# Substitutions in a nanobody modelled against a heavy-metal-associated domain

The target is a heavy-metal-associated domain-containing protein from Alkalihalobacillus.

Target sequence: MGILIERMCGVEERCEMVEETTIAIKGMTSYQCHSTIRSALLDLAGVFAVEIYLDEEKGVITYDENKVSINELTSLIQRKGYDVE

Starting nanobody, numbered sequentially along the chain: EVQLVESGGGLVQPGGSLRLSCAASGYIPDHYVMGWYRQAPGKGREFVAAIIGDKLPFYADSVKGRFTISRDNSKNTVYLQMNSLRAEDTAVYYCAAWRVSSRTPDYWGQGTQVTVSS

The two are predicted to dock like this:
């Protein structure tokens, strides 16, 4: 692999600790859920990419673990009214 | 299956510029990294640049400051702007896509030739 997961240095300002996590999200019943959850997550500092899979009841999030925690990600999803397992 | 198609290669003089494009035939999920590798004659493929989402670029040390990667709003096309080209940049350039967790790219393009020669 040409890119290290735990440490990616972009331009000279800093190195990002890029991680990928998959969170089970229950209660997503429409594409509006997709947009709501994705937009909220992308607004968090340190979240780089979000893909919501309605049929699989999950979200895949790419983030900087030094800027945002899994607990913050799951708490945000729960505040939007969805269960996280 | 998603196919990646490169374009924009060619012959250019040292110090010149080229812009490579890579178009995906289908949807690439947001959490996939897209990027570029290159292979010079008689050598293995080496990493050049990658971008996560449309925000977070990464570059090999040999191209930092000279190359810029970007991704369009649809996320289906990625670009590599190559400036201040040198003879050692001569290679076949491959577009690739992969998950951050993967050791190797999941998708490869067919490649586009870039030749830097006076």
């Amino acid at each position: 692999m040409g890119i290290l997961i735990e440490r990616m240095c972009g331009v000279e300002e800093r190195c990002e600790m890029v991680e990928e996590t998959t969170i089970a999200i229950k209660g997503m019943t429409s594409y509006q859920c997709h947009s709501t959850i994705r937009s909220a997550l992308l607004d968090l500092a340190g979240v780089f990419a979000v893909e919501i899979y309605l049929d699989e009841e999950k979200g895949v999030i790419t983030y900087d673990e030094n800027k945002v925690s899994i607990n913050e990600l799951t708490s945000l999803i729960q505040r939007k009214g969805y269960d996280v397992e | 299956e998603v196919q990646l198609v490169e374009s924009g290669g060619g012959l250019v003089q040292p110090g010149g510029s080229l812009r490579l494009s890579c178009a995906a035939s289908g949807y690439i999920p947001d959490h996939y990294v897209m990027g570029w590798y290159r292979q010079a004659p008689g050598k293995g493929r080496e990493f050049v640049a990658a971008i996560i989402g449309d925000k977070l670029p990464f570059y090999a040390d040999s191209v930092k400051g000279r190359f810029t990667i970007s991704r369009d709003n649809s996320k289906n096309t990625v670009y590599l702007q190559m400036n201040s080209l040198r003879a050692e940049d001569t290679a076949v350039y491959y577009c690739a896509a992969w998950r951050v967790s993967s050791r190797t790219p999941d998708y490869w393009g067919q490649g586009t030739q870039v030749t830097v020669s006076s």

All structures and changes in binding described here are computational predictions, not measured results.

Design 1. The starting nanobody, the first baseline, receives D30→Y in CDR1 and V100→H and R103→L in CDR3. D30 forms a salt bridge with target R38 and hydrogen-bonds to target V50 and E51, V100 rests on target I5 and V18, and R103 has no steady partner. The calculation disfavors the combination, and the baseline stands. No reliable binding arrangement emerges, so the loss cannot be traced to one substitution.

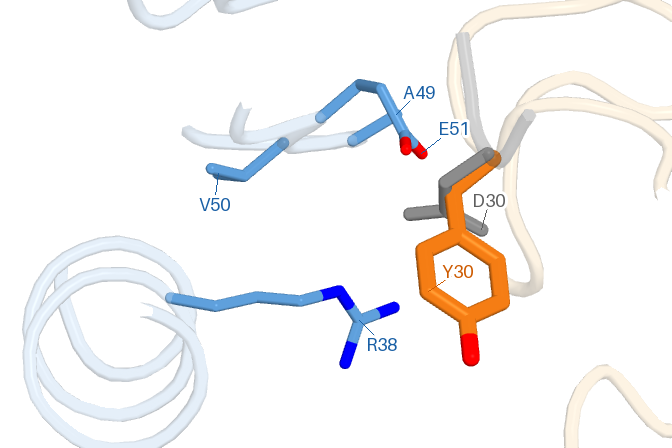
D30→Y beside target R38, A49, V50 and E51, with the old side chain gray, the new one orange and target residues blue. Each close-up shows one of several predicted models, with close polar atoms joined by dashes; the text goes by what most predictions agree on, which may be fewer bonds.

Design 2. K55→R in CDR2 accompanies R103→D. K55 only grazes target L42 and V47, and R103 is unpartnered. Predicted binding is stronger, and this design becomes the baseline. R55 lies against target F48, while D103 touches target I3 and hydrogen-bonds to its backbone. Elsewhere, binder H31 gains a hydrogen bond to target Y53, and V100 a backbone bond to target G2. Both new side chains find partners, so either may account for the gain.

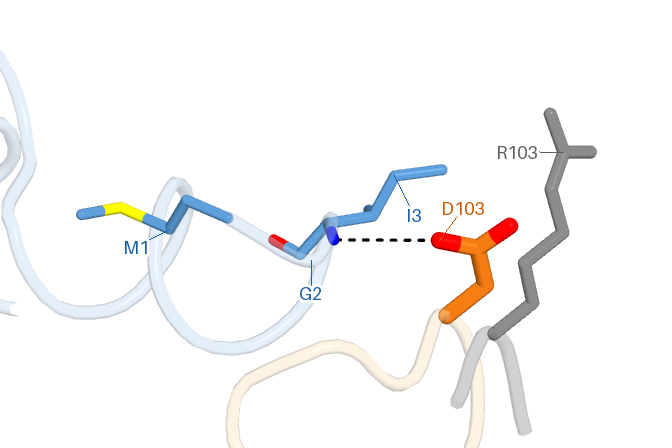
R103→D near target M1, G2 and I3.

Design 3. L56→V shortens a CDR2 side chain that leans on target F48. The predicted effect is negative, and leucine is retained. Valine still reaches F48, but neighboring binder R55 loses that contact, and the hydrogen bonds from H31 to target Y53 and V100 to target G2 disappear. The shorter, branched residue may seat the loop differently, at a cost that new contacts elsewhere do not repay.

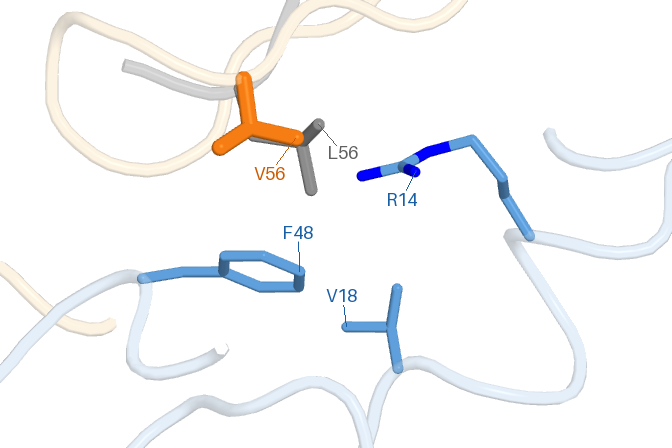
L56→V with target R14, V18 and F48.

Design 4. G53→W puts a large ring at a CDR2 position that lightly touches target F48 and A49. Predicted binding is weaker, so glycine stays. The nanobody cannot be placed with confidence. There may be too little room for the ring, or the loop may need glycine's backbone freedom.

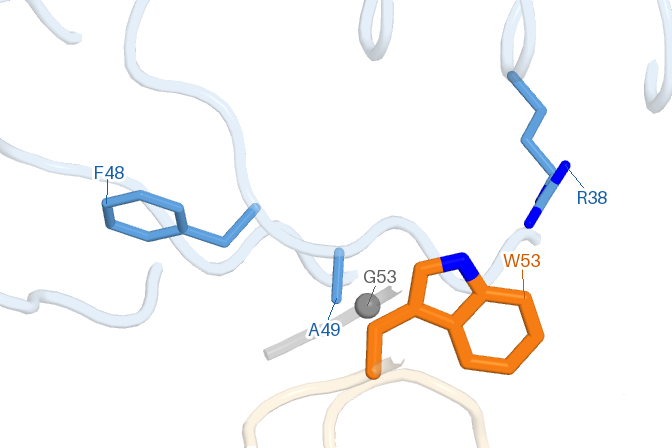
G53→W with target R38, F48 and A49.

Design 5. S102→G removes a CDR3 side chain at the fringe of target G2, I3 and L4. Predicted binding is essentially unchanged, and the baseline is kept. Glycine skims the same residues, suggesting that the serine hydroxyl contributes little.

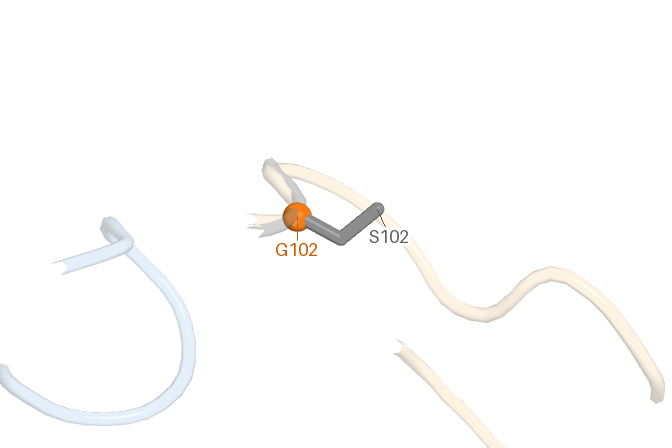
S102→G, with no target residue close enough to be drawn.

Design 6. A50→I in CDR2 is paired with P105→I in CDR3. Binder A50 contacts target M8, and P105 contacts target L4. The predicted effect is neutral, and neither is adopted. I50 still meets M8, but binder F58 no longer does, and I105 only brushes L4. The added bulk appears to redistribute contact without improving it.

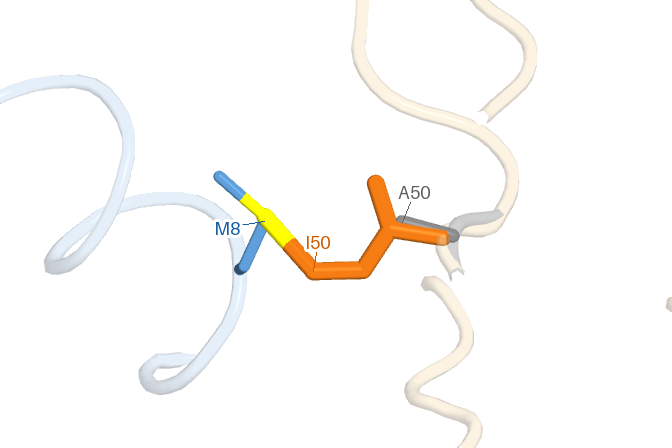
A50→I beside target M8.

Design 7. S102→T adds a methyl group to the serine bordering target G2, I3 and L4. The calculation shows no clear preference, and serine remains. Threonine makes only glancing contact with I3, again consistent with a peripheral position.

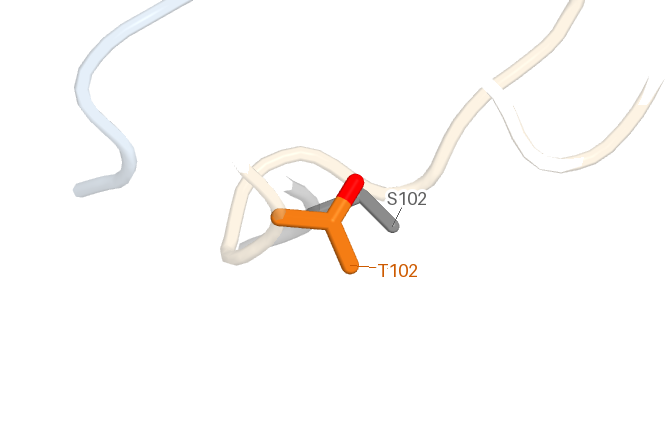
S102→T, with no target residue near enough to show.

Design 8. Y27→D, F58→I and S102→N alter all three CDRs. Y27 lies against target E51 and hydrogen-bonds to it, F58 rests on target M8, and S102 is marginal. This design is disfavored by the calculation and set aside. Its placement is too uncertain to assign contacts. An aspartate near E51 could be repelled, and isoleucine lacks phenylalanine's broad face, but neither effect is isolated.

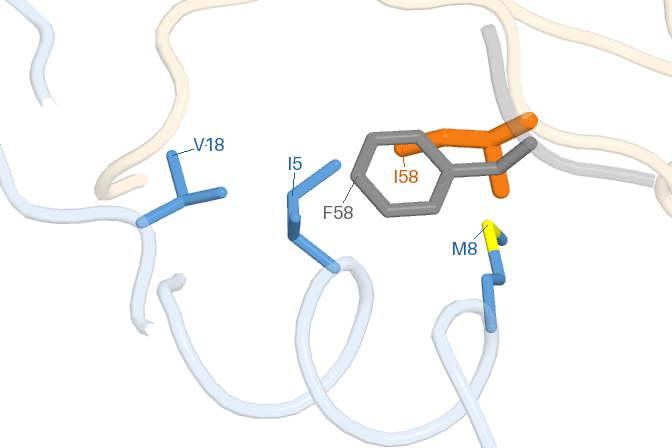
F58→I with target I5, M8 and V18.

Design 9. V100→W enlarges the CDR3 residue that touches target I5 and V18 and shares a backbone hydrogen bond with target G2. Predicted binding is much stronger, making this the new baseline. The tryptophan spreads across target M8, C9, C15, V18 and E20, and the binding arrangement shifts. In the framework, binder Y37 now meets target I5 and hydrogen-bonds to the E6 backbone, while binder R45 pairs backbone to backbone with target L4.

The salt bridge from binder R99 to target E20 is lost, as are the contacts of A50 with target M8 and W98 with target L4. The indole probably covers a largely nonpolar patch that valine cannot span, while letting the target's N-terminal segment settle against the framework.

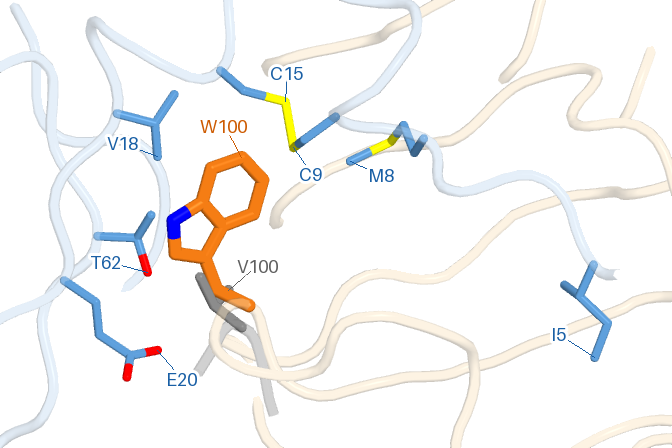
V100→W among target I5, M8, C9, C15, V18, E20 and T62.

Design 10. P29→R and W100→I replace a CDR1 proline touching target E51 and the tryptophan covering target M8, C9, C15, V18 and E20. The predicted effect is strongly negative, and both are discarded. R29 forms a salt bridge with E51 and reaches target Y53. I100 returns to valine-like contacts with target G2, I5 and V18, and the framework contacts gained in design 9 vanish. That reversal points to position 100, although the substitutions are not separated.

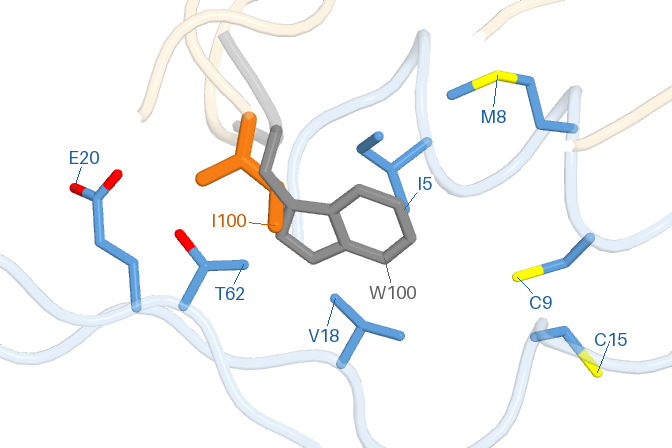
W100→I among target I5, M8, C9, C15, V18, E20 and T62.

Design 11. D30→S, Y32→W and S101→K are made together. D30 engages target R38, A49, V50 and E51, whereas Y32 and S101 have no steady partners. The calculation favors this design, which becomes the baseline. S30 gives up the R38 salt bridge, keeps the hydrogen bonds involving the backbone and adds one to E51. W32 and K101 remain unpartnered. Removing a negative charge beside E51 may help, but indirect effects of the other substitutions cannot be excluded.

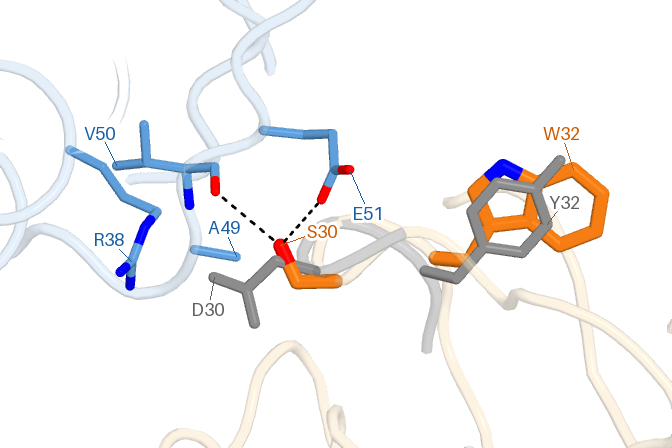
D30→S and Y32→W, with target R38, A49, V50 and E51.

Design 12. G53→F, L56→I and Y59→T all fall in CDR2. G53 sits at the edge of target F48 and A49, L56 contacts F48, and Y59 grazes target E12. Predicted binding is much weaker, and the baseline holds. F53 meets target I5, F48, A49 and T62, I56 moves to target M8, and T59 brushes target R7. The complex rearranges, separating binder Y37 from target I5 and E6, and S30 from the target V50 backbone. As in design 4, a ring at position 53 may be disruptive, though here it is not tested alone.

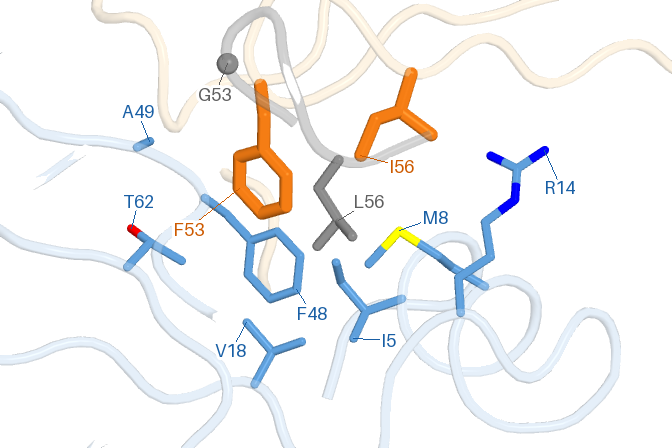
G53→F and L56→I, with target I5, M8, R14, V18, F48, A49 and T62.

Design 13. The substitutions are S30→Y, W100→I and D103→R. S30 hydrogen-bonds to target V50 and E51, W100 covers target C9, C15 and V18, and D103 by now forms a salt bridge with target R7. The calculation strongly disfavors the set, and it is dropped. Y30 touches target R38, V50 and E51 but retains only its backbone hydrogen bond. I100 moves to target T62, and R103 brings a positive charge close to R7. The arrangement shifts and the Y37 and R45 framework bonds break, so several losses probably combine.

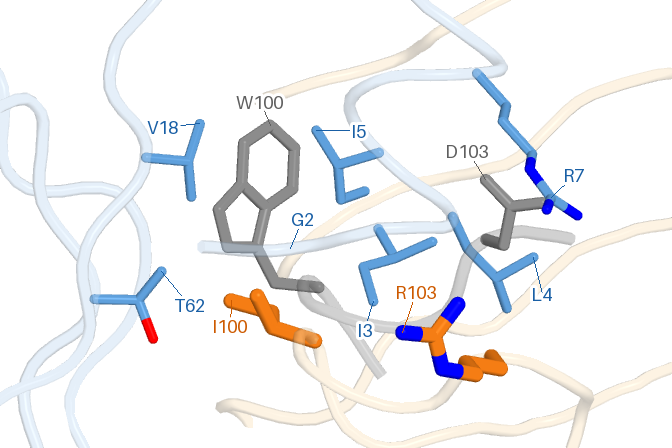
W100→I and D103→R, with target G2, I3, L4, I5, R7, V18 and T62.

Design 14. R55→K joins W100→V and D103→R. R55 contacts target L42 and F48 and hydrogen-bonds to the L42 backbone, W100 spans target C9, C15 and V18, and D103 pairs with target R7. The predicted effect is large and negative, leaving the baseline in place. K55 keeps the L42 bond and F48 contact, but V100 scarcely reaches target V18 and T62, and R103 lies on target L4. The framework bonds again break, suggesting that the cost arises mainly in CDR3.

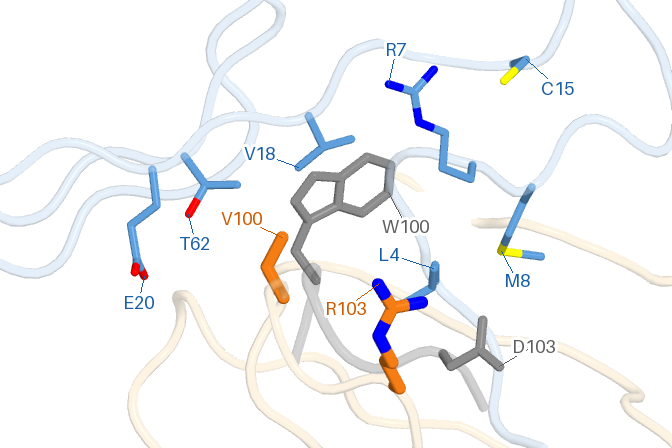
W100→V and D103→R, with target L4, R7, M8, C15, V18, E20 and T62.

Design 15. P29→A, S30→Y and W100→V change the residues facing target E51 and V50, along with the ring on target C9, C15 and V18. Predicted binding is far weaker, and none is kept. No dependable model of the complex results. Disturbing the CDR1 and CDR3 anchors together is a plausible cause.

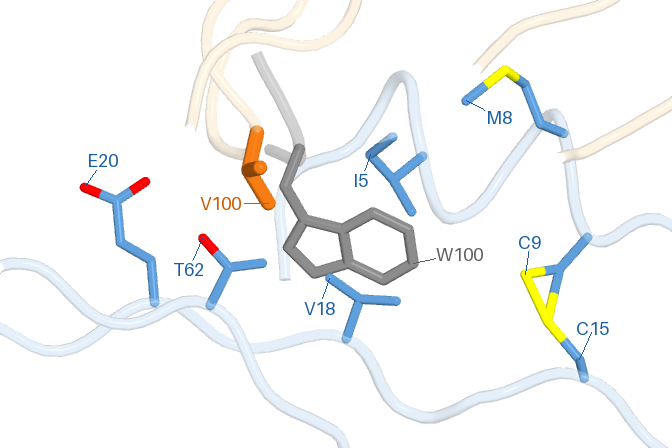
W100→V with target I5, M8, C9, C15, V18, E20 and T62.

Design 16. R55→K and W100→V restore the starting residues at positions contacting target L42 and F48, and target C9, C15 and V18, respectively. The pair is heavily disfavored by the calculation and is not adopted. K55 preserves the L42 hydrogen bond and F48 contact. V100 returns to its backbone bond with target G2, and the Y37 and R45 framework bonds are lost. The lysine's modest local change makes valine the likelier cause.

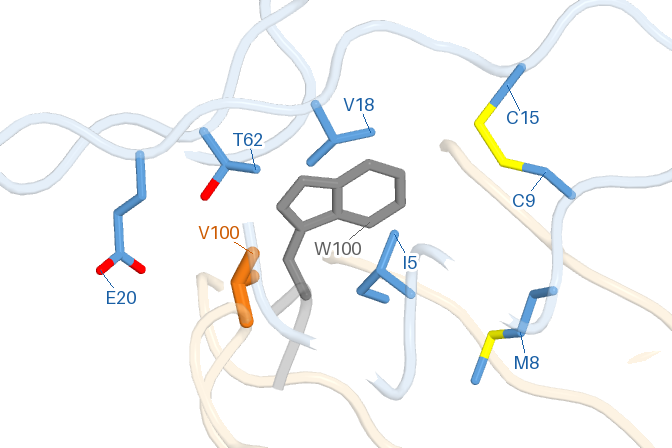
W100→V near target I5, M8, C9, C15, V18, E20 and T62.

Design 17. F58→Y adds a hydroxyl to the CDR2 ring lying against target M8, E12 and R14. The predicted effect is strongly negative, so phenylalanine stays. Tyrosine keeps those contacts and also reaches target C15. However, binder R45 loses its hold on target L4 and I5, and binder F47 loses its hydrogen bond to target E6. The hydroxyl may be poorly accommodated near C15, although the local contacts do not explain so large a loss.

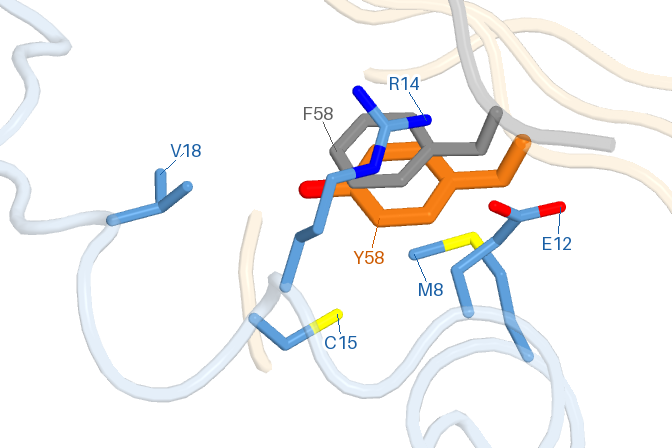
F58→Y with target M8, E12, R14, C15 and V18.

Design 18. W100→V alone replaces the ring covering target C9, C15 and V18. Predicted binding is much weaker, and tryptophan is retained. Valine bonds through its backbone to target G2, the complex shifts, and binder Y37 and R45 lose their bonds to target E6 and L4. This mirrors design 9 and shows that the substitution could by itself explain the large losses in designs 14 to 16.

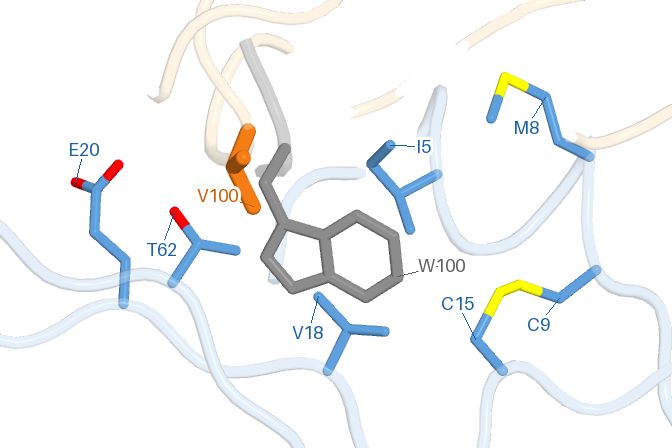
W100→V among target I5, M8, C9, C15, V18, E20 and T62.

Design 19. H31→R in CDR1 is combined with L56→Y. H31 touches target E51 and V60, and L56 rests on target F48. The calculation strongly disfavors the pair, and the baseline is unchanged. The nanobody finds no well-defined position. Either larger side chain might crowd its site, but there are no reliable contacts to confirm this.

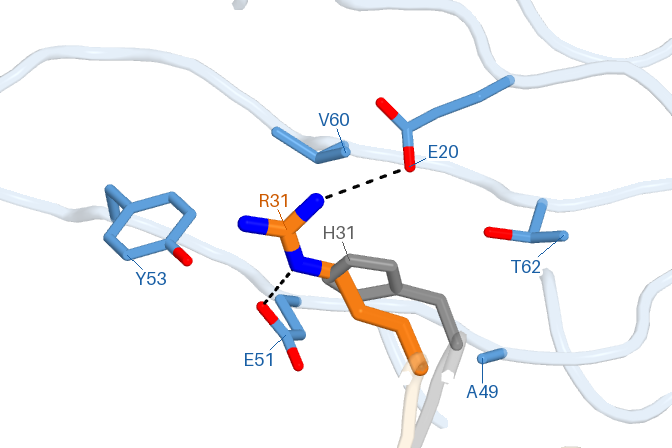
H31→R with target E20, A49, E51, Y53, V60 and T62.

Design 11 is the best overall, carrying D30→S, Y32→W, K55→R, V100→W, S101→K and R103→D. Its predicted binding is much stronger than that of the starting nanobody, and its interface is modelled with moderate confidence.

Final sequence: EVQLVESGGGLVQPGGSLRLSCAASGYIPSHWVMGWYRQAPGKGREFVAAIIGDRLPFYADSVKGRFTISRDNSKNTVYLQMNSLRAEDTAVYYCAAWRWKSDTPDYWGQGTQVTVSS

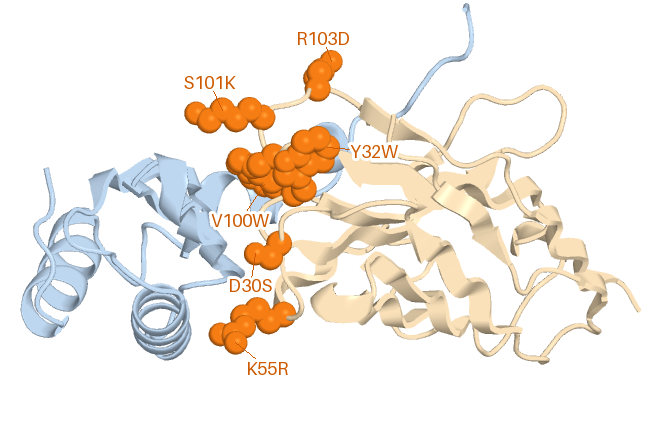
The final complex, with the target pale blue, the binder pale orange and side chains that differ from the start as orange spheres.

Above all, the predictions favor tryptophan at binder position 100, covering target C9, C15 and V18. With it, the target's I3 to M8 segment lies along framework residues Y37, R45, F47 and W108, held by backbone hydrogen bonds and nonpolar contact around target I5. In CDR2, they favor phenylalanine at 58 against target M8, E12 and R14, leucine at 56 against target F48, and glycine at 53. In CDR1, Y27, P29, S30 and H31 gather around target E51.

Support is less direct for a small, neutral hydrogen-bonding residue at 30, arginine at 55 beside target L42 and F48, and an acid at 103 opposite target R7, since each arrives with other substitutions. Position 102 tolerates the small residues tried alone. The predictions argue against smaller aliphatic residues at 100, tyrosine at 58, valine at 56 and bulky rings at 53, and against new local contacts that come at the expense of the framework's hold on the target's N-terminal segment.